# Tuning a minibinder against RdgC

The target is the recombination-associated protein RdgC from Pseudomonas.

Target sequence: MFSNLHLYRITEPWSLSPTELAKKLEKKLFKPCTDKMINSSGWVEPRPGAGLVYANQRQLLLNVCFEERKVPEPVLQRLTISKAAKIEREKGYKPSRAQLKELRNESLLELLPRAFEHQVTIPVWLNTAAGLIGIDTGTPAKADDVMTILQEAISTPTSLIRTSMDPGSAMASWLMNNEAPDEFTVDREVYLQGLDIEKSKVHYAQLSLERDEVRQHIMEGRRPTKLAMTWDERITFFLTDKFQVKKITFLDSVKAEIPDEEDDEAAYAAMFQVYTEQLTKLVPSLLEALGGEESGEG

Starting minibinder: MTEEERELVAVAEAAVRAAFRNIKRIERTAPPEPLRLKEGFDVLRVHFRVTLKRGRVFNVQVNVNPKGHATAPRIRKA

A model of the two together, with the target as the first chain:
């Protein structure tokens, strides 16, 4: 279901019904690129037949699709150079910088109809009761793109969730103290990076992190960038120094709580309810472990 | 306190300021403590109490080597 979370706070009360939200999303339905378009984006159904908003009580799932036609730069450059060479042969002088830009644009337009389409669909979780938005992407730039599109549909203000402790500093402290915050365990994988220009890196996996060698790296100035953790024996994930939650895995204790359902829609609803309930509890616990949520107007 | 110790204490405080957002107050809670770590490094250990604007309080320890490099702060809820 969710593999990554970029987390935002809904900073004022939520007032839209799922039907009202779906009407707003319809204004930017996803349409594939035409032959002249480089990219397209818009909303798609998160499940077949559900409409643009899948709702279970106050937990909502939305899907945004991005499509890009990719023209490989080497192919574009070879065609542009070929056109420039033809002009030089015919006219006896080289094209100007402005003419080269125009030849590049012409080359791009010729190649676009033959370009491969690349699509990505990004799930968006809204918990309107808790005032949370979770974007399921591993890239901050893509999360920003999603929020831009979402903000076109909703006027409710949002802000990126920030923590009072720097996550890298908190992780370093946990490792130095051989401690984990309440409800969490520190698992057997960490990425450490030096602050120098060379960005020297160390990776420990499948080993206890209560080792002098790990603490020695931190004392020498390396900082954790990614740390494997488990919440309440229910969810494993990586916490990053940018407050990203990555590689989310729901453990068997959570999966065992999902009611058996014969109907595919009922089975999905049961799973969605259980998983979103766990995420709704994880987020405040993680924020508490990091010194609390930073106020947007501090 | 020597001039060299003042410089190291300033480095330690900078490390604390980098580890937290929305700090209301940073206070030293003990004299700077010279000591030798079991790995053989000489450090100056500096102890702080950090109060955040929302009222959370932390006890924070920073080791600084004689070259002026601070370790990552060790942070405990007060």

All structures and binding effects here are model predictions, so experiments might show something different.

1. The opening round makes three substitutions: A18E, T71V and K77R. The binder's Ala18 grazes target Asp166, its Thr71 rests on target Met219, and its Lys77 forms a salt bridge with target Glu288. With these in place, predicted binding is stronger than for the starting design, and the variant becomes the incumbent. Glu18 gains a salt bridge to target Arg223, while Val71 and Arg77 keep the old partners. Valine plausibly suits a greasy methionine better than threonine does, but the three changes share the credit.

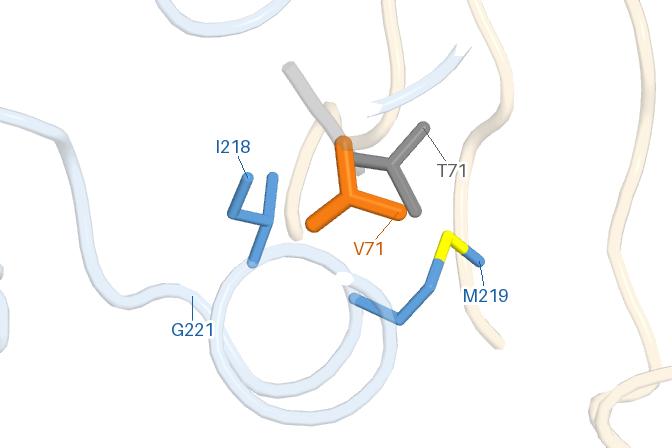
T71V beside target Ile218, Met219 and Gly221, with the old side chain gray, the new one orange and target residues blue. Only one of the repeated predictions is pictured each time, with dashes for its possible hydrogen bonds; the text counts only contacts that most of the models share.

2. Next come R21F, F41K and R74K. Binder Arg21 lies against target Arg162 and Glu294, Phe41 covers target Gln216, Met219 and Glu220, and Arg74 pairs with target Glu179. Edited this way, the binder is expected to bind far less strongly. Phe21 shifts to target Met165 and Asp166, Lys41 finds no lasting partner, and Lys74 drops the salt bridge. Any of these could contribute.

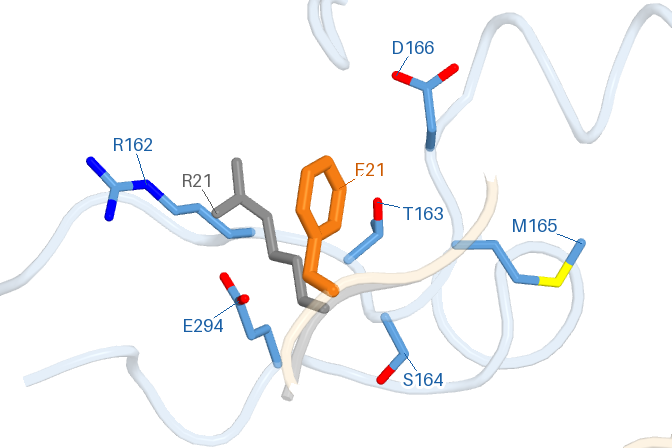
R21F with target Arg162 through Asp166 and Glu294.

3. F58D replaces a binder ring that sits on target Met165 and Gly291. The variant is likely to bind far less avidly than the incumbent. Asp58 makes no steady contact, probably because a short, charged side chain cannot cover a hydrophobic patch.

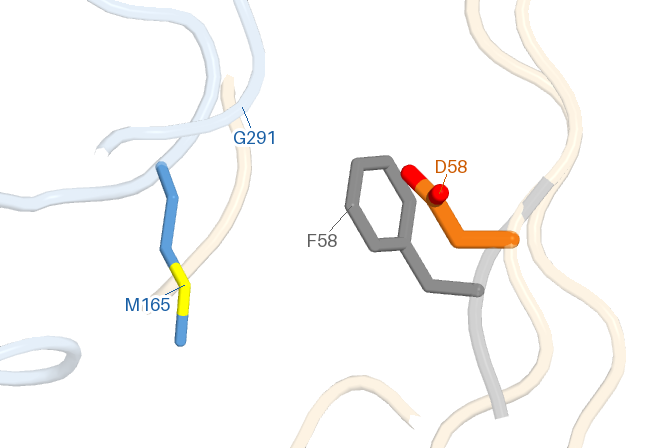
F58D near target Met165 and Gly291.

4. This round combines E18P, A72I and R74S. Binder Glu18 and Arg74 bridge to target Arg223 and Glu179, while Ala72 touches target Met176 and Met219. The binder's predicted rank is alongside the incumbent, which stays. All three new residues only skim the surface, but binder Pro73 gains contacts with target Met176 and Asn177, perhaps offsetting the lost salt bridges.

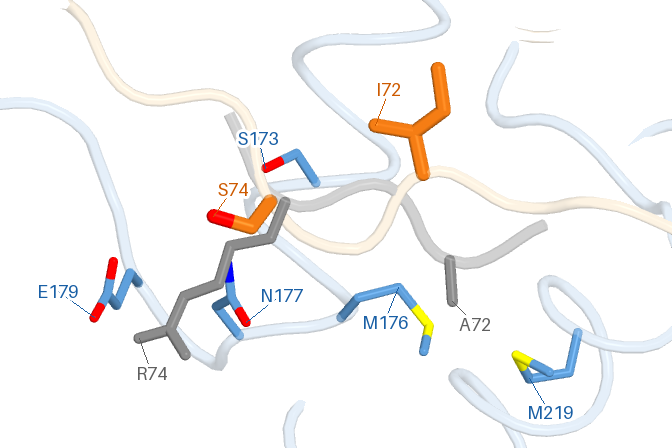
R74S and A72I with target Ser173, Met176, Asn177, Glu179 and Met219.

5. E18A, F20L and V71A alter the binder's partners for target Arg223, Met165 and Met219, respectively. With them in place, computed binding is much weaker than for the incumbent. Ala18 loses the salt bridge and Ala71 leaves Met219, though Leu20 still reaches Met165. Smaller side chains probably fill the interface less well.

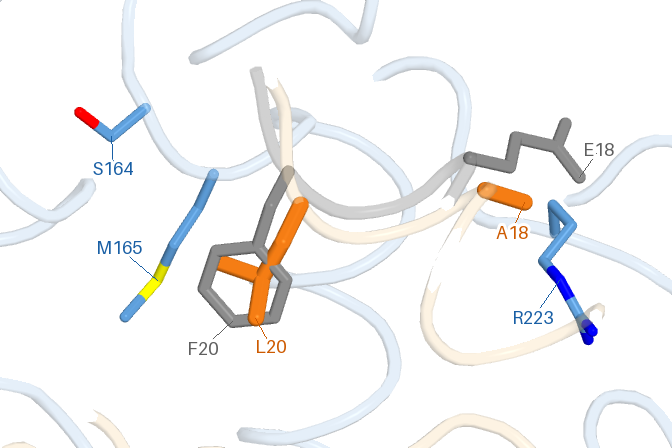
F20L and E18A with target Ser164, Met165 and Arg223.

6. E39F changes a binder loop glutamate that pairs with target Arg215 but also lies near the negative target Asp212. So edited, the binder is predicted to bind about as strongly, and the incumbent stays. Phe39 leans on target Asp212 and Gln216. Removing an attraction and a repulsion together may be an even trade.

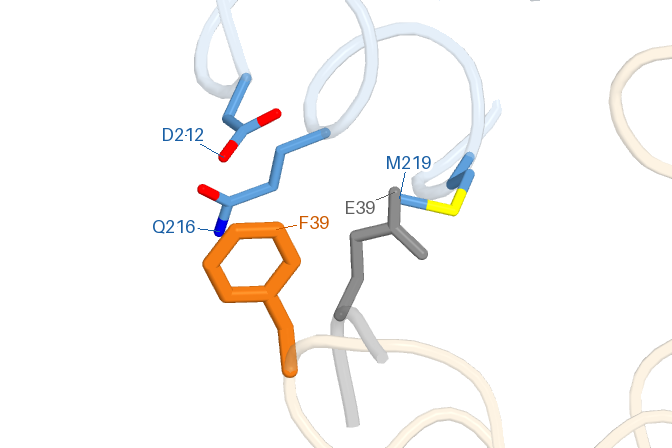
E39F near target Asp212, Gln216 and Met219, with the old binder laid onto the new pose.

7. V71A, now alone, trims the binder strand residue resting on target Met219. This variant is expected to bind less avidly than the incumbent. Alanine hardly reaches the methionine, suggesting that valine's bulk matters. The drop is smaller than in round 5, so E18A, F20L or both probably added to that loss.

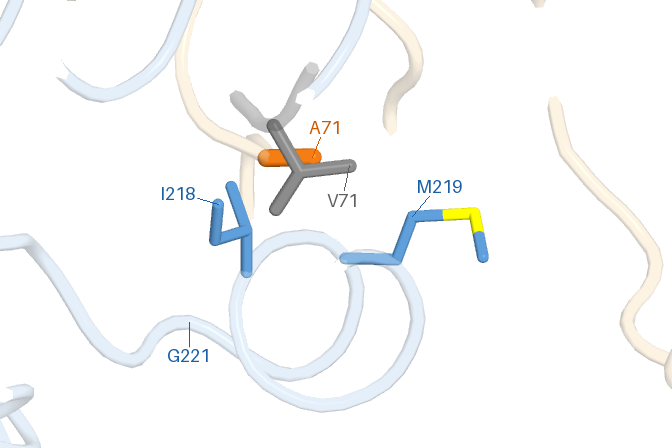
V71A beside target Ile218, Met219 and Gly221.

8. F20H swaps the binder loop ring that lies against target Met165. The predicted ranking falls far below the incumbent. His20 still touches the methionine, but binder Arg56 loses its hold on target Glu288 and Gly291. A more polar ring may suit this patch poorly and unsettle nearby contacts.

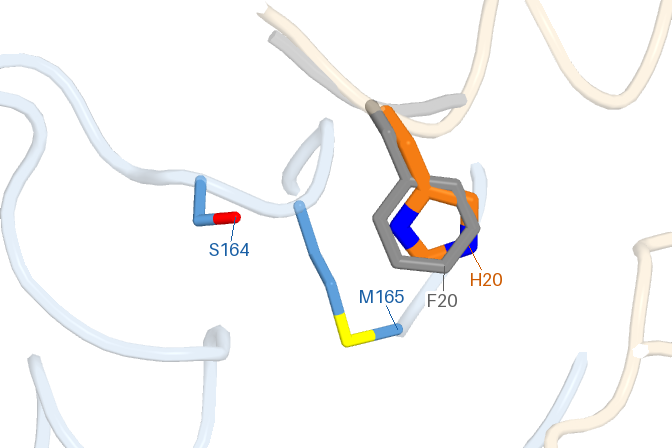
F20H with target Ser164 and Met165.

9. H69N changes a binder strand residue that only brushes target Glu220. With it in place, modelled binding is stronger, and this becomes the incumbent. Asn69 has no steady target partner, so the contacts do not explain the gain.

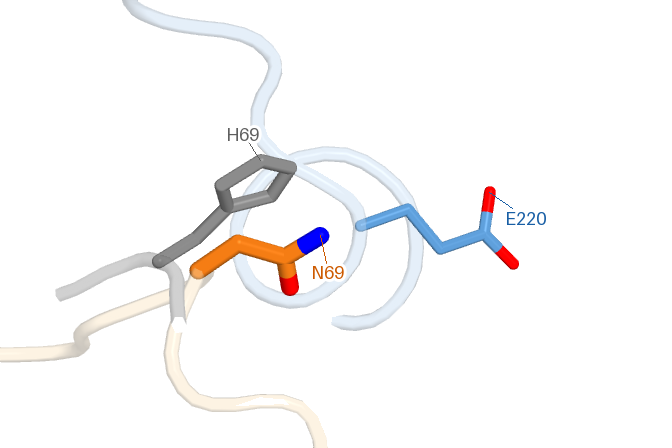
H69N near target Glu220.

10. R21K, F41H and N65Y come together. Binder Arg21 hydrogen-bonds to the backbone of target Thr163 and Ser164, Phe41 covers target Gln216 and Met219, and Asn65 grazes that methionine. With these substitutions, the binder is predicted to bind less strongly. Tyr65 settles onto Met219, but His41 scarcely reaches it and Lys21 keeps only the Ser164 bond. The losses seem to outweigh the added packing.

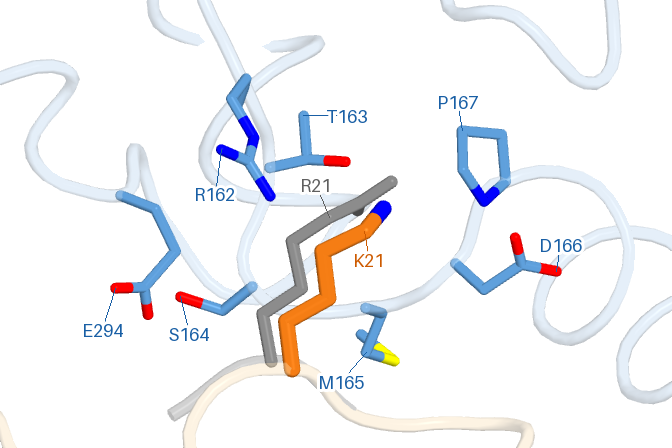
R21K with target Arg162 through Pro167 and Glu294.

11. R56H replaces a binder arginine that forms a salt bridge with target Glu288 and hydrogen-bonds to the backbone of target Gly291. The variant is expected to bind much less avidly than the incumbent. His56 loses both interactions, probably because it is shorter and mostly uncharged.

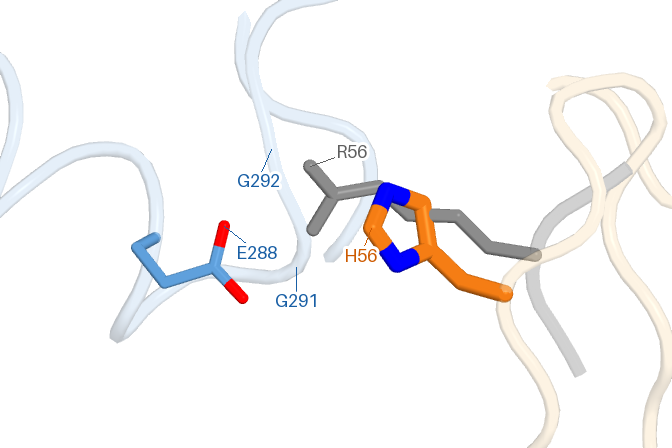
R56H with target Glu288, Gly291 and Gly292.

12. F41Q removes the binder ring lying across target Gln216 and Met219. The binder likely ranks alongside the incumbent, and the substitution is not kept. Gln41 still contacts Met219, so an aromatic ring seems optional here.

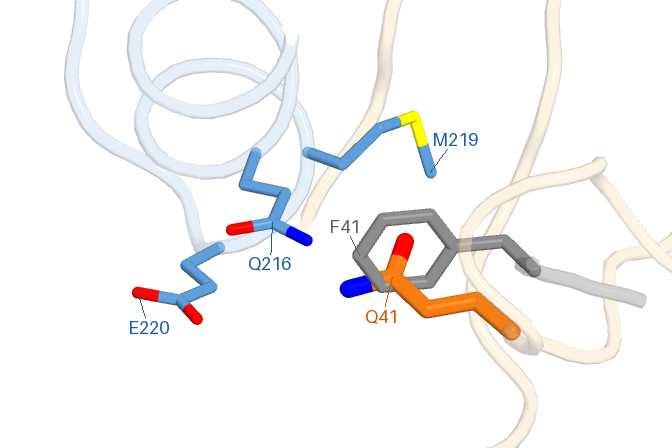
F41Q with target Gln216, Met219 and Glu220.

13. P73S changes a proline in the binder's last strand, whose backbone hydrogen-bonds to target Ser173 and Asn177. With it in place, predicted binding is far stronger, making this the incumbent. Binder Ser73 and Val71 both meet target Met176, while binder Asn69 and Ala70 gain hydrogen bonds to target Glu220 and Arg223. Releasing proline's backbone constraint may let the whole strand seat better.

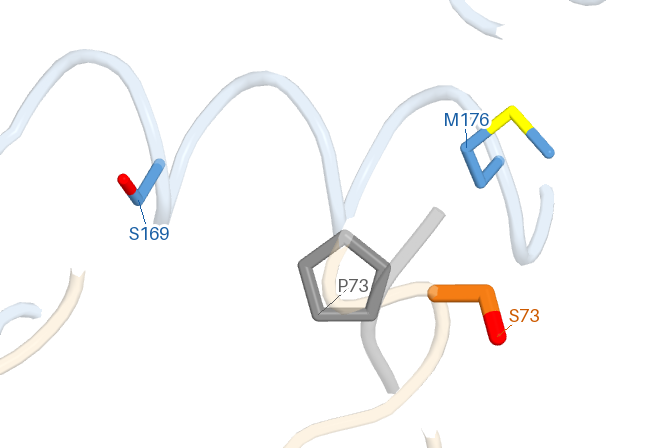
P73S near target Ser169 and Met176.

14. Next are A19E, A72L and S73T. Binder Ala19 shares a backbone hydrogen bond with target Asp166, Ala72 skims target Ser169 and Ser173, and the binder's own Ser73 touches target Met176. Edited this way, the binder is expected to bind far less strongly. Thr73 keeps Met176 and Leu72 adds little. Glu19 bonds to Ser169 but puts negative charge beside Asp166, a plausible penalty that this round cannot isolate.

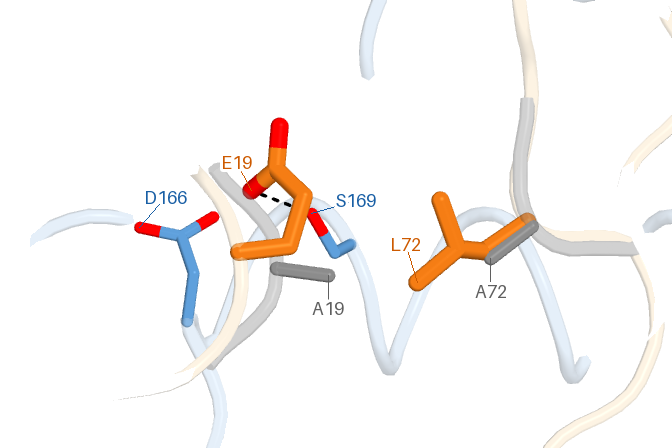
A19E and A72L with target Asp166 and Ser169.

15. V71S replaces a binder valine now nestled among target Met176, Ile218 and Arg223. The variant is predicted to bind less avidly than the incumbent. Ser71 merely brushes Ile218, and binder Ala70 loses its bond to Arg223. Like alanine, serine seems too small for this spot.

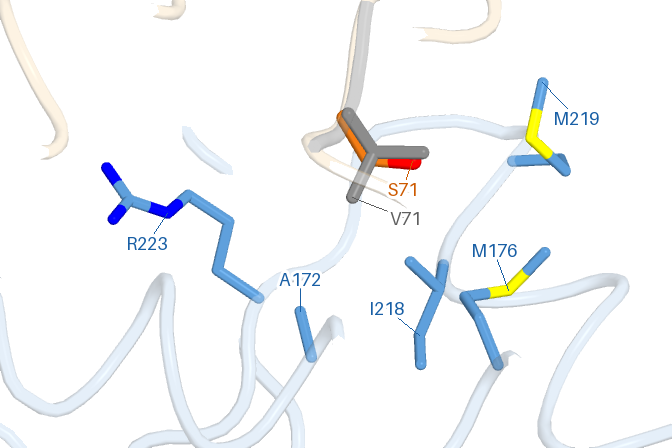
V71S among target Ala172, Met176, Ile218, Met219 and Arg223.

16. E39F returns on the current incumbent, whose Glu39 contacts target Asp212, Arg215 and Gln216. The predicted rank is level with the incumbent, which stays. Phe39 touches all three and adds target Met219, perhaps making up for the lost salt bridge to Arg215.

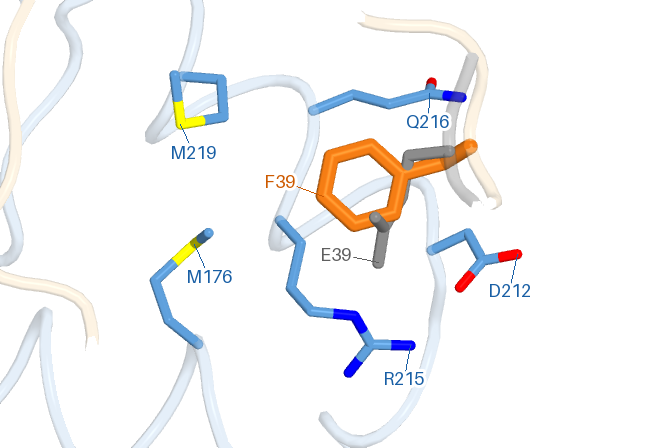
E39F with target Met176, Asp212, Arg215, Gln216 and Met219.

17. This round makes N22Y, E39Q and A70D. Binder Asn22 hydrogen-bonds to target Glu294, Glu39 pairs with target Arg215, and Ala70's backbone bonds to target Arg223. With these in place, computed binding is far weaker than for the incumbent. All three interactions disappear: Tyr22 bonds to target Arg162, Gln39 touches only target Asp212, and Asp70 meets target Glu220 and Gly221. An acid beside Glu220 may be unfavorable, though the cause could be shared.

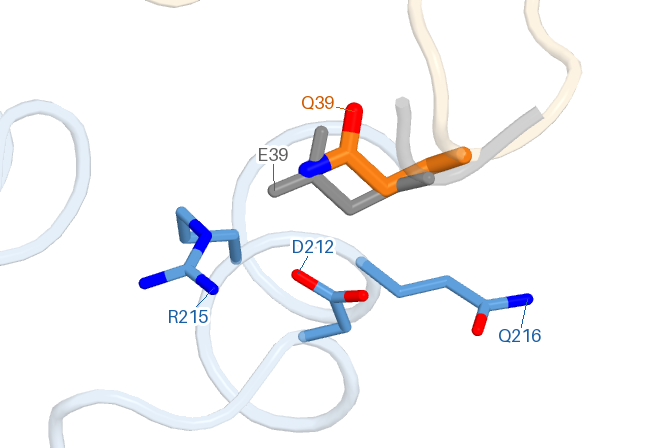
E39Q with target Asp212, Arg215 and Gln216.

The best design comes from round 13. It carries A18E, H69N, T71V, P73S and K77R, and is predicted to bind far better than the start, with a confidently modelled interface.

Final sequence: MTEEERELVAVAEAAVREAFRNIKRIERTAPPEPLRLKEGFDVLRVHFRVTLKRGRVFNVQVNVNPKGNAVASRIRRA

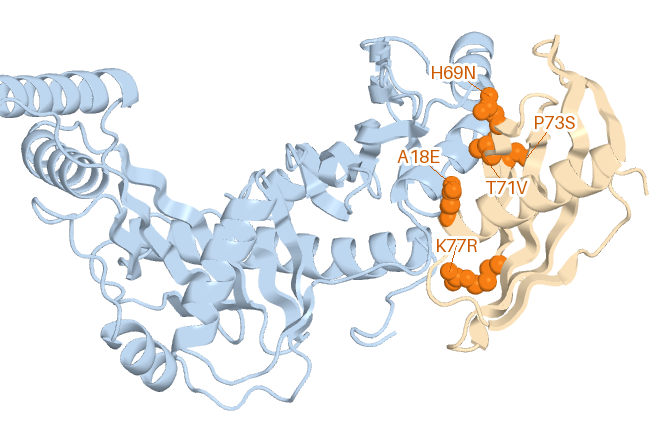
The final complex, with the target pale blue, the binder pale orange and side chains that differ from the start as orange spheres.

The predictions favor a binder that covers RdgC's methionines with nonpolar side chains: Phe20 and Phe58 against target Met165, and Val71 by target Met176 and Ile218. They also favor a long, positive side chain at binder position 56 to reach target Glu288 and Gly291. In the binder's last strand, serine does much better than proline at 73, and asparagine beats histidine at 69 for less clear reasons.

Binder positions 39 and 41 are more forgiving, accepting phenylalanine and glutamine respectively. The predictions argue against polar replacements at 20 or 58, smaller residues at 71 and histidine at 56. New acids beside target Asp166 or Glu220 also look risky, although they appear only alongside other substitutions.